The target is a polymerase nucleotidyl transferase domain-containing protein from Actinomycetes.

Target sequence: MTIDFDTLMPQLRALCEKYDVVELSVFGSVARGSDGPDSDVDLLYLLKPDTQIGLEFFGFQEELEDLLGRKVDVVPKKYLHWFIRDAVLAEAKDLHVAA

Starting antibody Fv, numbered sequentially along each chain: VH: QVQLVQSGAEVKKPGSSVKVSCKASGGTFSKSLVSWVRQAPGQGLEWMGWIIPDYGITNYAQKFQGRVIITADESSNTAYMELNSLKSEDTAVYYCAKGRVNLIDNSSKGGGLGFPIWGQGTMVTVSS VL: DIVLTQTPLSLPVSLGDQASISCRSSQSLLLSDGNTYLHWYLQKPGQSPKLLIYKVSNRASGVPDRFSGSGSGTDFTLKISRVEAEDLGVYFCSQVSYDPVYTFGAGTKLELK

Predicted complex (target, then binder):
Amino acid sequence: MTIDFDTLMPQLRALCEKYDVVELSVFGSVARGSDGPDSDVDLLYLLKPDTQIGLEFFGFQEELEDLLGRKVDVVPKKYLHWFIRDAVLAEAKDLHVAA
Amino acid sequence: QVQLVQSGAEVKKPGSSVKVSCKASGGTFSKSLVSWVRQAPGQGLEWMGWIIPDYGITNYAQKFQGRVIITADESSNTAYMELNSLKSEDTAVYYCAKGRVNLIDNSSKGGGLGFPIWGQGTMVTVSS
Amino acid sequence: DIVLTQTPLSLPVSLGDQASISCRSSQSLLLSDGNTYLHWYLQKPGQSPKLLIYKVSNRASGVPDRFSGSGSGTDFTLKISRVEAEDLGVYFCSQVSYDPVYTFGAGTKLELK
């Protein structure tokens, strides 16, 4: 991976806590290690069960882009389409899982 | 309207490889499912594999696993299919086909997962 | 892989006839999302396939209403209420289910008597 997630983990955890994200995973080219410096970062997220998505959630994507220095695509795990679900989950690597 | 324009016909020797291109014109491969389907002369349609260019996710028919490589280049809106270790029975017209895919299943809507848009086909002839 | 069996393989008709083409799958195509991804294509001589019907019964854009699809589970039918000259060609059913892989039926040639 061209991104050092271990170094960024404290800030990733803080962002996840701010936005009630209980799971954050990376998939796609970054997870496979085939990404280039301009590749989008594909992230899979799960919110707390009672969290209602509001306008402030678009800030989550922006803060992730600021932190990672890359374009980010955030995808909800709860609504992941069956067509790609197995392929995405098989390659996904956990970045954050709340206790 | 999006059109798929494929590379020209090819004549290949057994044991060689072919790489067919499929360029989206008048649109992009964003939120797209791209499949490669071939048709031997006088025969039916045979699915080879698909790619979701946004994410580089692929799936291949078991028959072609290990011989086919499907890729996409988002910057050029072009998908590719490479078939290795060619045999005479690989002589066929090769089509790229495009449908829509959505990652989110909020009403069981992932698109129809059919292919409304097809390239013109690329004839690949494998002969000694 | 799911096998799709089309009958008949050849269907001779006169213009104005009703035509009916069967597609049977080796297992149920009803998925847990409540959908069935069974599609119909027409391929005219020298042309690429054209999507006619998606998800059993939905007509694709620009497809005349004389085309209708029906069925569930393992048994599916494409009907043409009044065959026109432009309808002649080979009809393929197609499916996608989990894993996800696509398969096609062998085709039904609709041709003049």
């Amino acid at each position: 991976m061209t991104i050092d997630f271990d170094t960024l983990m404290p800030q990733l955890r803080a962002l996840c806590e701010k936005y009630d994200v209980v799971e954050l995973s990376v998939f796609g080219s970054v997870a496979r290690g085939s990404d280039g410096p301009d590749s989008d970062v594909d992230l899979l997220y799960l919110l707390k069960p009672d969290t209602q998505i509001g306008l402030e959630f678009f800030g989550f994507q922006e803060e992730l882009e600021d932190l990672l220095g890359r374009k980010v695509d955030v995808v909800p795990k709860k609504y992941l389409h069956w067509f790609i679900r197995d392929a995405v989950l098989a390659e996904a690597k956990d970045l954050h899982v709340a206790a | 309207q999006v059109q798929l324009v494929q590379s020209g016909a090819e004549v290949k020797k057994p044991g060689s490889s072919v790489k067919v291109s499929c360029k989206a014109s008048g649109g992009t491969f964003s939120k797209s499912l791209v499949s490669w389907v071939r048709q031997a002369p006088g025969q039916g349609l045979e699915w080879m594999g698909w790619i979701i260019p946004d994410y580089g996710i692929t799936n291949y028919a078991q028959k072609f696993q290990g011989r086919v490589i499907i890729t996409a280049d988002e910057s050029s809106n072009t998908a590719y299919m490479e078939l290795n270790s060619l045999k005479s029975e690989d002589t066929a017209v090769y089509y790229c086909a495009k449908g829509r895919v959505n990652l989110i299943d909020n009403s069981s809507k992932g698109g129809g997962l059919g292919f409304p848009i097809w390239g013109q086909g690329t004839m690949v002839t494998v002969s000694s | 892989d799911i096998v799709l069996t089309q009958t008949p393989l050849s269907l001779p008709v006169s213009l104005g006839d009703q035509a009916s083409i069967s597609c049977r799958s080796s297992q149920s195509l009803l998925l847990s999302d409540g959908n069935t991804y069974l599609h119909w294509y027409l391929q005219k001589p020298g042309q690429s396939p054209k999507l006619l019907i998606y998800k059993v019964s939905n007509r694709a854009s620009g497809v005349p209403d004389r085309f209708s699809g029906s069925g569930s589970g393992t048994d599916f039918t494409l009907k043409i209420s009044r065959v026109e000259a432009e309808d002649l060609g080979v009809y393929f059913c197609s499916q996608v289910s989990y894993d996800p892989v696509y398969t096609f039926g062998a085709g039904t040639k609709l041709e003049l008597k």

All structures and binding effects here are predictions from modelled interfaces, not measurements.

The first candidate is heavy-chain L113Y, and the predicted interface is plausibly less stable than that of the starting design, our incumbent. This CDR-H3 leucine rests against W82 and F83, neighbouring aromatics in a target loop. Tyrosine may be too bulky in this setting, but the model cannot place it reliably.

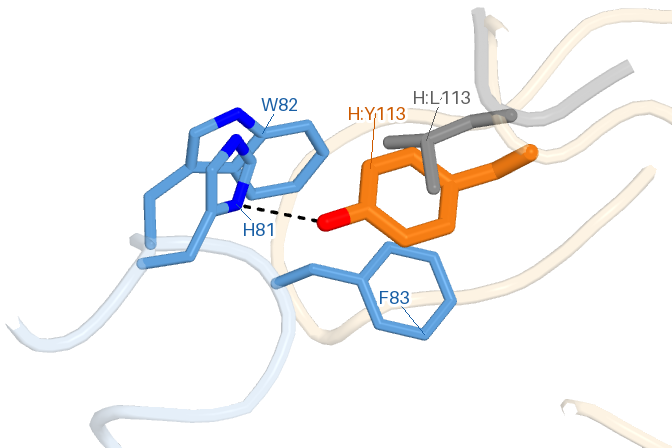
Heavy-chain L113Y near target H81, W82 and F83, with the old side chain gray, the new one orange and target residues blue. The close-ups each come from a single predicted structure, whose polar contacts are dashed; some don't hold up in repeat predictions, and the text doesn't count them.

I'd call heavy-chain G56V+D105P a predicted loser for binding. G56 in CDR-H2 only grazes target R32, while D105 in CDR-H3 lies against target H81 and shares a backbone hydrogen bond with target Y79. Proline has no amide hydrogen and could disrupt that pairing, though the pose is uncertain and the valine could equally be responsible.

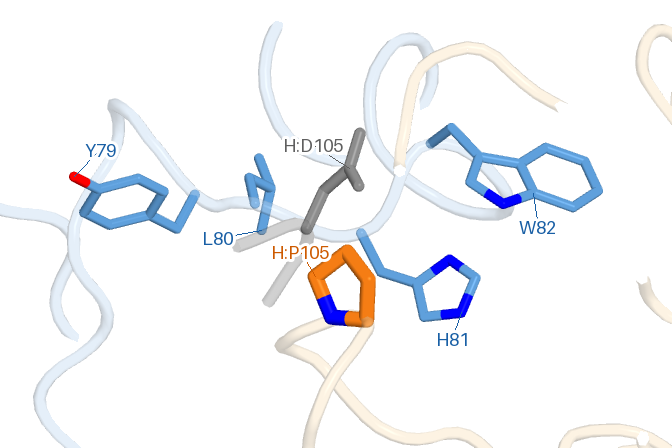
Heavy-chain D105P near target Y79, L80, H81 and W82.

Should heavy-chain I52L + light-chain D33E be adopted, the target is expected to be held about as tightly as before. I52 in CDR-H2 touches target F83 and I84, and D33 in CDR-L1 hydrogen-bonds to target W82. Both substitutions preserve the chemistry, which may explain the tie, but the new geometry is uncertain. The incumbent stays.

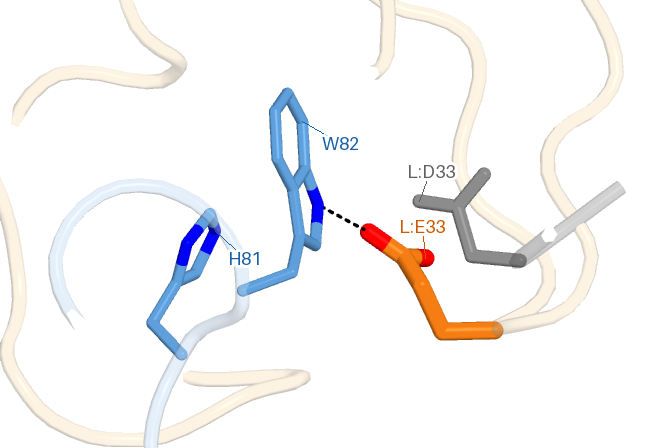
Light-chain D33E near target H81 and W82.

Predicted affinity following light-chain P100I decreases relative to the incumbent. The CDR-L3 proline sits against target F83. Isoleucine is also nonpolar, but its branched shape may fit poorly there. With no dependable pose, that is only a guess.

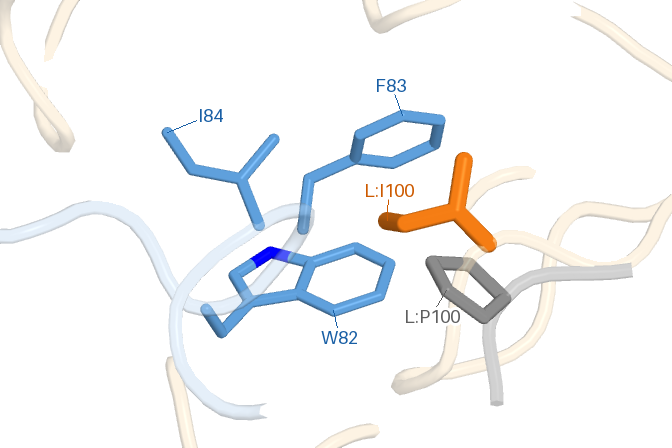
Light-chain P100I laid onto the earlier design's pose, with target W82, F83 and I84.

The light-chain P100K mutant should, by prediction, bind more avidly, and it becomes the incumbent. Lysine keeps the contact with target F83, hydrogen-bonds to its backbone and forms a salt bridge with target D86. I infer that a long, flexible chain with a positive tip reaches polar partners that neither proline nor isoleucine can use. Heavy-chain Y55 also shifts, leaving target R32, D42 and D73 for E91, while heavy-chain V101 and L103 pick up target I84 and F27 respectively.

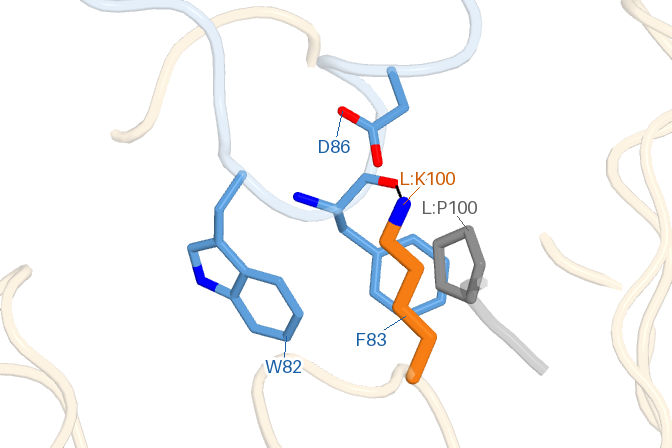
Light-chain P100K with target W82, F83 and D86.

After heavy-chain W50G+D105Y, the modelled interface is plausibly less stable. Tyrosine keeps the contact with target H81 and engages target Y79 by both packing and a backbone hydrogen bond. Glycine, however, removes the CDR-H2 indole that lay against target F83. I suspect the missing ring outweighs the added contact, although the two effects are not separated.

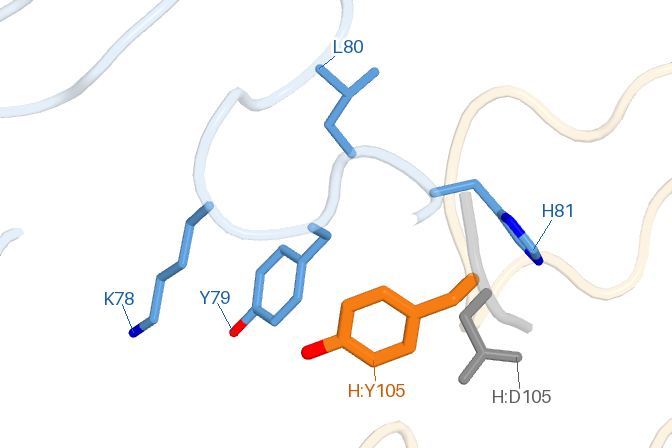
Heavy-chain D105Y with target K78, Y79, L80 and H81.

I'd expect heavy-chain L113E + light-chain S97R to be a loser for binding. Glutamate gives up the leucine's contacts with target W82 and F83 and merely brushes H81. The CDR-L3 arginine stays as marginal to target W82 as the serine was. Trading hydrophobic contact for a charge beside two aromatic rings seems the likelier cost.

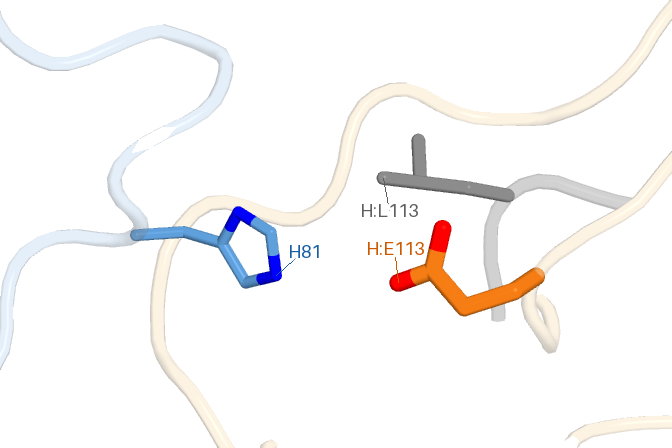
Heavy-chain L113E near target H81, with the old binder laid onto the new pose.

With heavy-chain N102P + light-chain Y98K, the target is predicted to be held more tightly, so both substitutions enter the incumbent. In CDR-H3, proline settles against target H81, which asparagine hardly reached, and it may also stiffen the loop. In CDR-L3, lysine surrenders most of the tyrosine's contact with target W82, while light-chain D33 moves closer to that ring. Heavy-chain K31 gains a salt bridge to target D42, but so it did in the two preceding candidates, so that alone is unlikely to explain the gain.

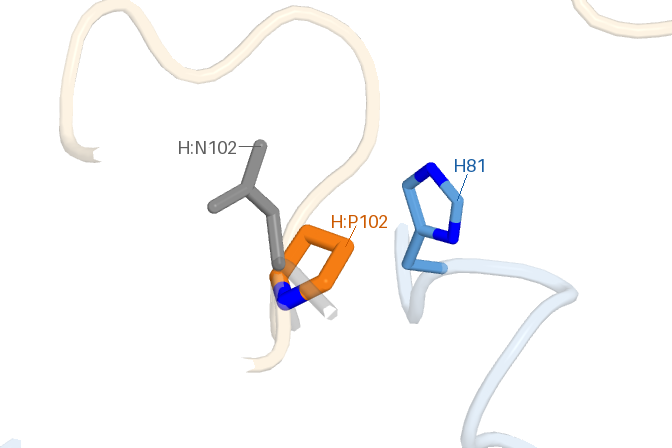
Heavy-chain N102P with target H81.

Computed affinity following the reversion heavy-chain P102N decreases, which isolates the proline as useful. Asparagine again only skims target H81 and I84. Heavy-chain D105 also loses its backbone bond to target Y79, and heavy-chain L113 comes away from target W82. Losses this far along the loop suggest that proline helps organize CDR-H3 as a whole.

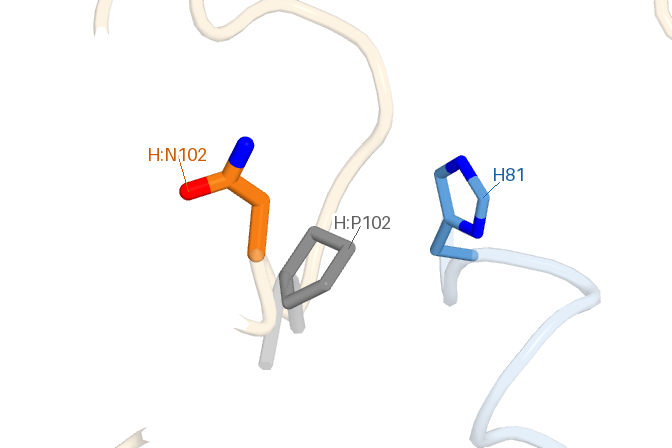
Heavy-chain P102N with target H81.

The heavy-chain L103W + light-chain S97T mutant is predicted to bind less avidly than the incumbent. Tryptophan keeps the CDR-H3 backbone bond to target H81 and spreads across target F27, V75, I84 and V88, while threonine remains peripheral to target W82. Elsewhere, heavy-chain I52 loses target I84, and light-chain Y37 loses its hydrogen bond to target W82. The large ring may fill its hydrophobic patch at its neighbours' expense, though the threonine cannot be excluded.

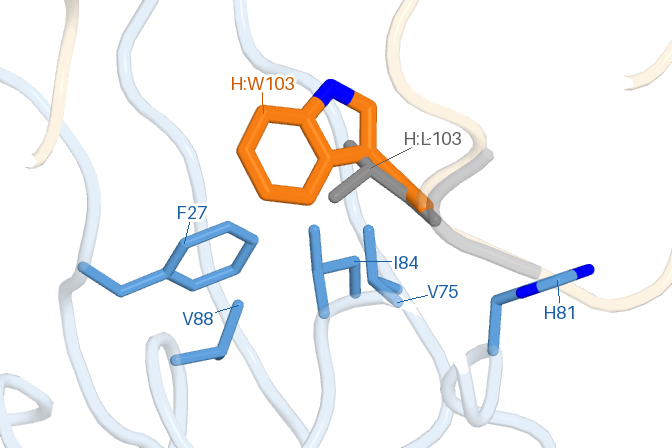
Heavy-chain L103W with target F27, V75, H81, I84 and V88.

The predicted interface after heavy-chain P102N+I104V is much less stable. As before, the proline's contact with target H81 fades and heavy-chain L113 leaves target W82. Valine still touches target P76, as isoleucine did. Since the drop is larger than for P102N alone, isoleucine's extra carbon probably matters against this target strand, although the contacts do not show how.

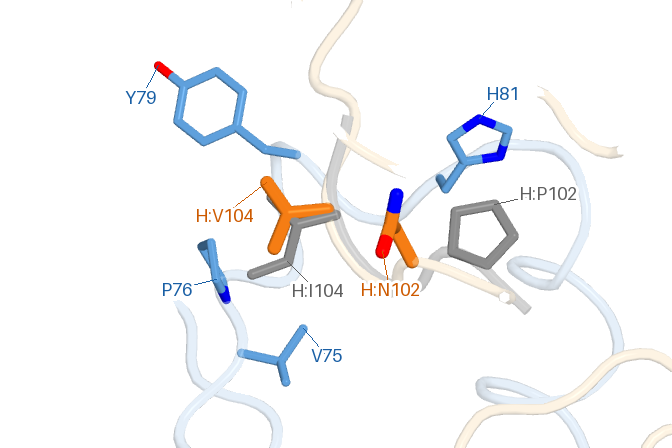
Heavy-chain I104V+P102N with target V75, P76, Y79 and H81.

I'd call heavy-chain D54Y+Y55K, both in CDR-H2, a loser in predicted binding. Position 54 stays at the fringe of target R32. In the incumbent, Y55 lies along target I84, A87 and E91 and hydrogen-bonds to E91. Lysine keeps I84 and A87 and makes a salt bridge with E91, but heavy-chain I52 loses target F83 and I84. An exposed ion pair may be poor compensation for a ring that helps seat the loop.

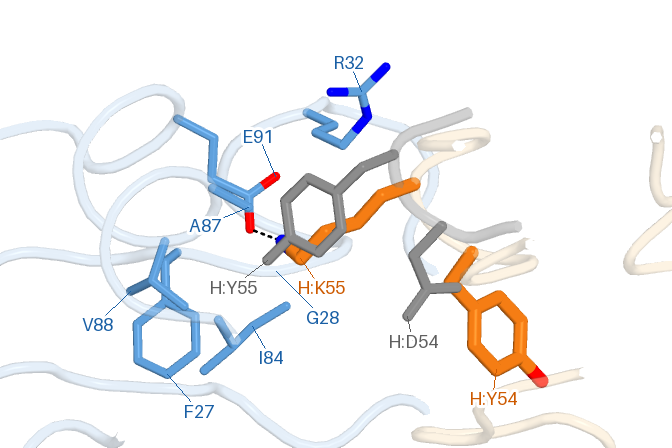
Heavy-chain Y55K+D54Y with target F27, G28, R32, I84, A87, V88 and E91.

Should heavy-chain I57Y + light-chain K98V be adopted, the model has the target held more weakly. Tyrosine makes fuller contact with target A87 than isoleucine did, while valine, like lysine, scarcely meets target W82. Heavy-chain I52 and Y55 both lose target I84, and Y55 loses its hydrogen bond to target E91. The added bulk may push CDR-H2 out of position on the target helix.

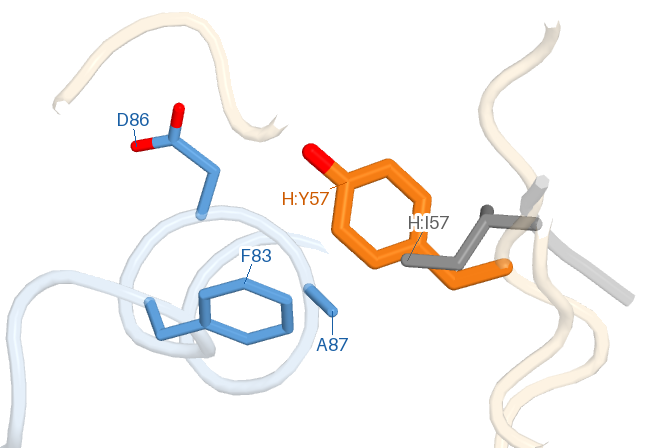
Heavy-chain I57Y with target F83, D86 and A87.

Predicted affinity following light-chain D33Q+V96S is roughly maintained, and the incumbent stays. Glutamine gives up the aspartate's hydrogen bond and packing with target W82, and CDR-L3 position 96 is marginal either way. Light-chain Y37 and K100 also lose contacts with that tryptophan. New contacts from heavy-chain L103 to target V75 and heavy-chain D105 to target H81 may compensate.

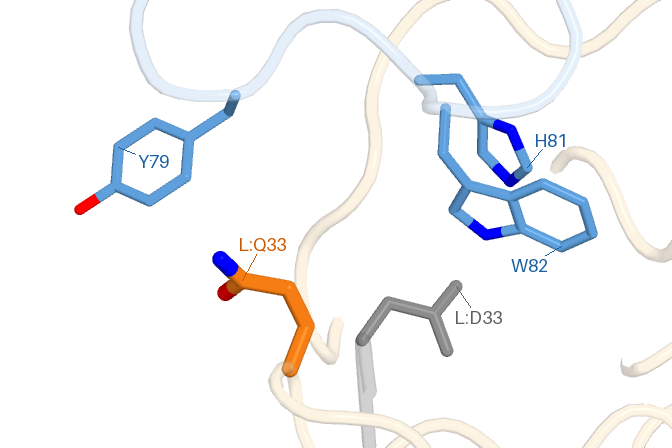
Light-chain D33Q with target Y79, H81 and W82.

The heavy-chain D105L+L113Y mutant is expected to bind more avidly, and it takes over as incumbent. Leucine keeps the backbone bond to target Y79 and adds packing against its ring. Y113 makes no lasting contact where L113 touched target W82 and F83, but heavy-chain P102 now reaches target F83, and heavy-chain L103 reaches target V75. L113Y alone was unfavourable in the starting design, so I lean toward the leucine as the source of the gain. The background has changed, though, and the tyrosine could be helping indirectly.

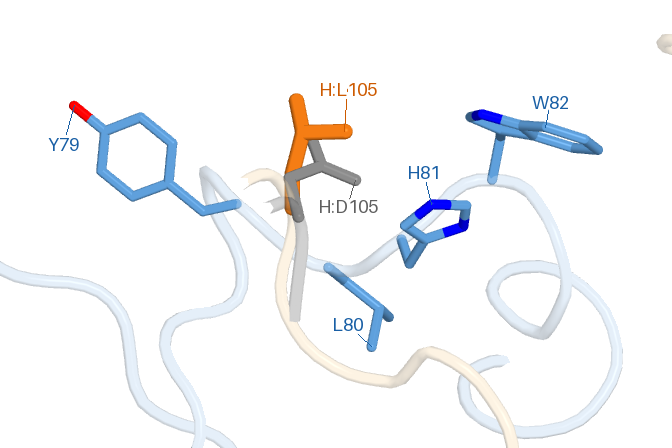
Heavy-chain D105L with target Y79, L80, H81 and W82.

After heavy-chain L105E, the modelled interface is far less stable. Glutamate retains the backbone bond to target Y79, touches target H81 and even forms a salt bridge with target R85. Yet the packing against Y79 goes, along with the contact of heavy-chain P102 with target F83 and the hydrogen bond from heavy-chain Y55 to target E91. This single substitution argues that nonpolar contact here is worth more than a charge pair, perhaps because a carboxylate is costly to strip of water.

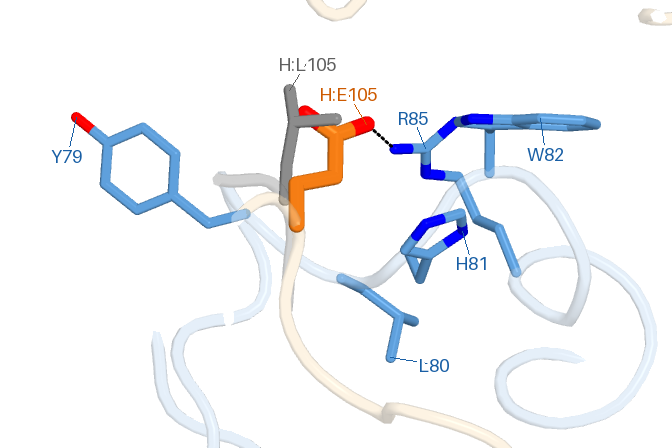
Heavy-chain L105E with target Y79, L80, H81, W82 and R85.

The best design therefore carries heavy-chain N102P+D105L+L113Y and light-chain Y98K+P100K. It is predicted to bind far better than the starting design, and its interface is modelled with confidence.

Final sequence: VH: QVQLVQSGAEVKKPGSSVKVSCKASGGTFSKSLVSWVRQAPGQGLEWMGWIIPDYGITNYAQKFQGRVIITADESSNTAYMELNSLKSEDTAVYYCAKGRVPLILNSSKGGGYGFPIWGQGTMVTVSS VL: DIVLTQTPLSLPVSLGDQASISCRSSQSLLLSDGNTYLHWYLQKPGQSPKLLIYKVSNRASGVPDRFSGSGSGTDFTLKISRVEAEDLGVYFCSQVSKDKVYTFGAGTKLELK

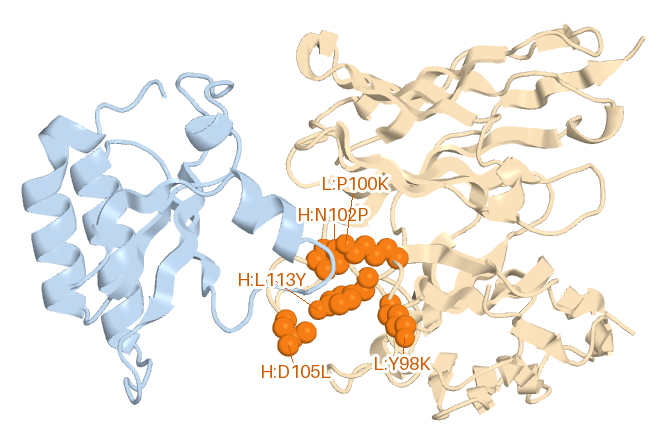
The whole final complex, with the target pale blue, the binder pale orange and side chains that differ from the start as orange spheres.

The predictions favour a binder that wraps the target loop from Y79 to I84 in well-fitted, mostly nonpolar side chains. In heavy-chain CDR-H3, that means proline at 102 against target H81 and F83, leucine at 103 and isoleucine at 104 over target V75 and its surroundings, and leucine at 105 against target Y79. Backbone hydrogen bonds from heavy-chain 103 and 105 to target H81 and Y79 fix the register. Heavy-chain L33 and W50 cover target F83, heavy-chain I52 meets target I84, and the ring of heavy-chain Y55 lies along the target helix, bonding to E91. Light-chain L31, D33 and Y37 surround target W82, although D33 appears replaceable.

Positive charge is favoured at light-chain 100, where lysine lies along target W82 and F83 and bonds to the F83 backbone. Its salt bridge to target D86 is not seen in the final model. Heavy-chain K31, never substituted, pairs with the target's acidic D40, D42 and D73.

The predictions disfavour asparagine at heavy-chain 102, glutamate at heavy-chain 105 and isoleucine at light-chain 100. More tentatively, since these came in paired substitutions, they argue against shrinking heavy-chain W50 or I104, putting large aromatics at heavy-chain 57 or 103, and placing a charge at heavy-chain 55 or 113. On this target, a new salt bridge or a larger ring tends not to pay when it costs packing that is already there.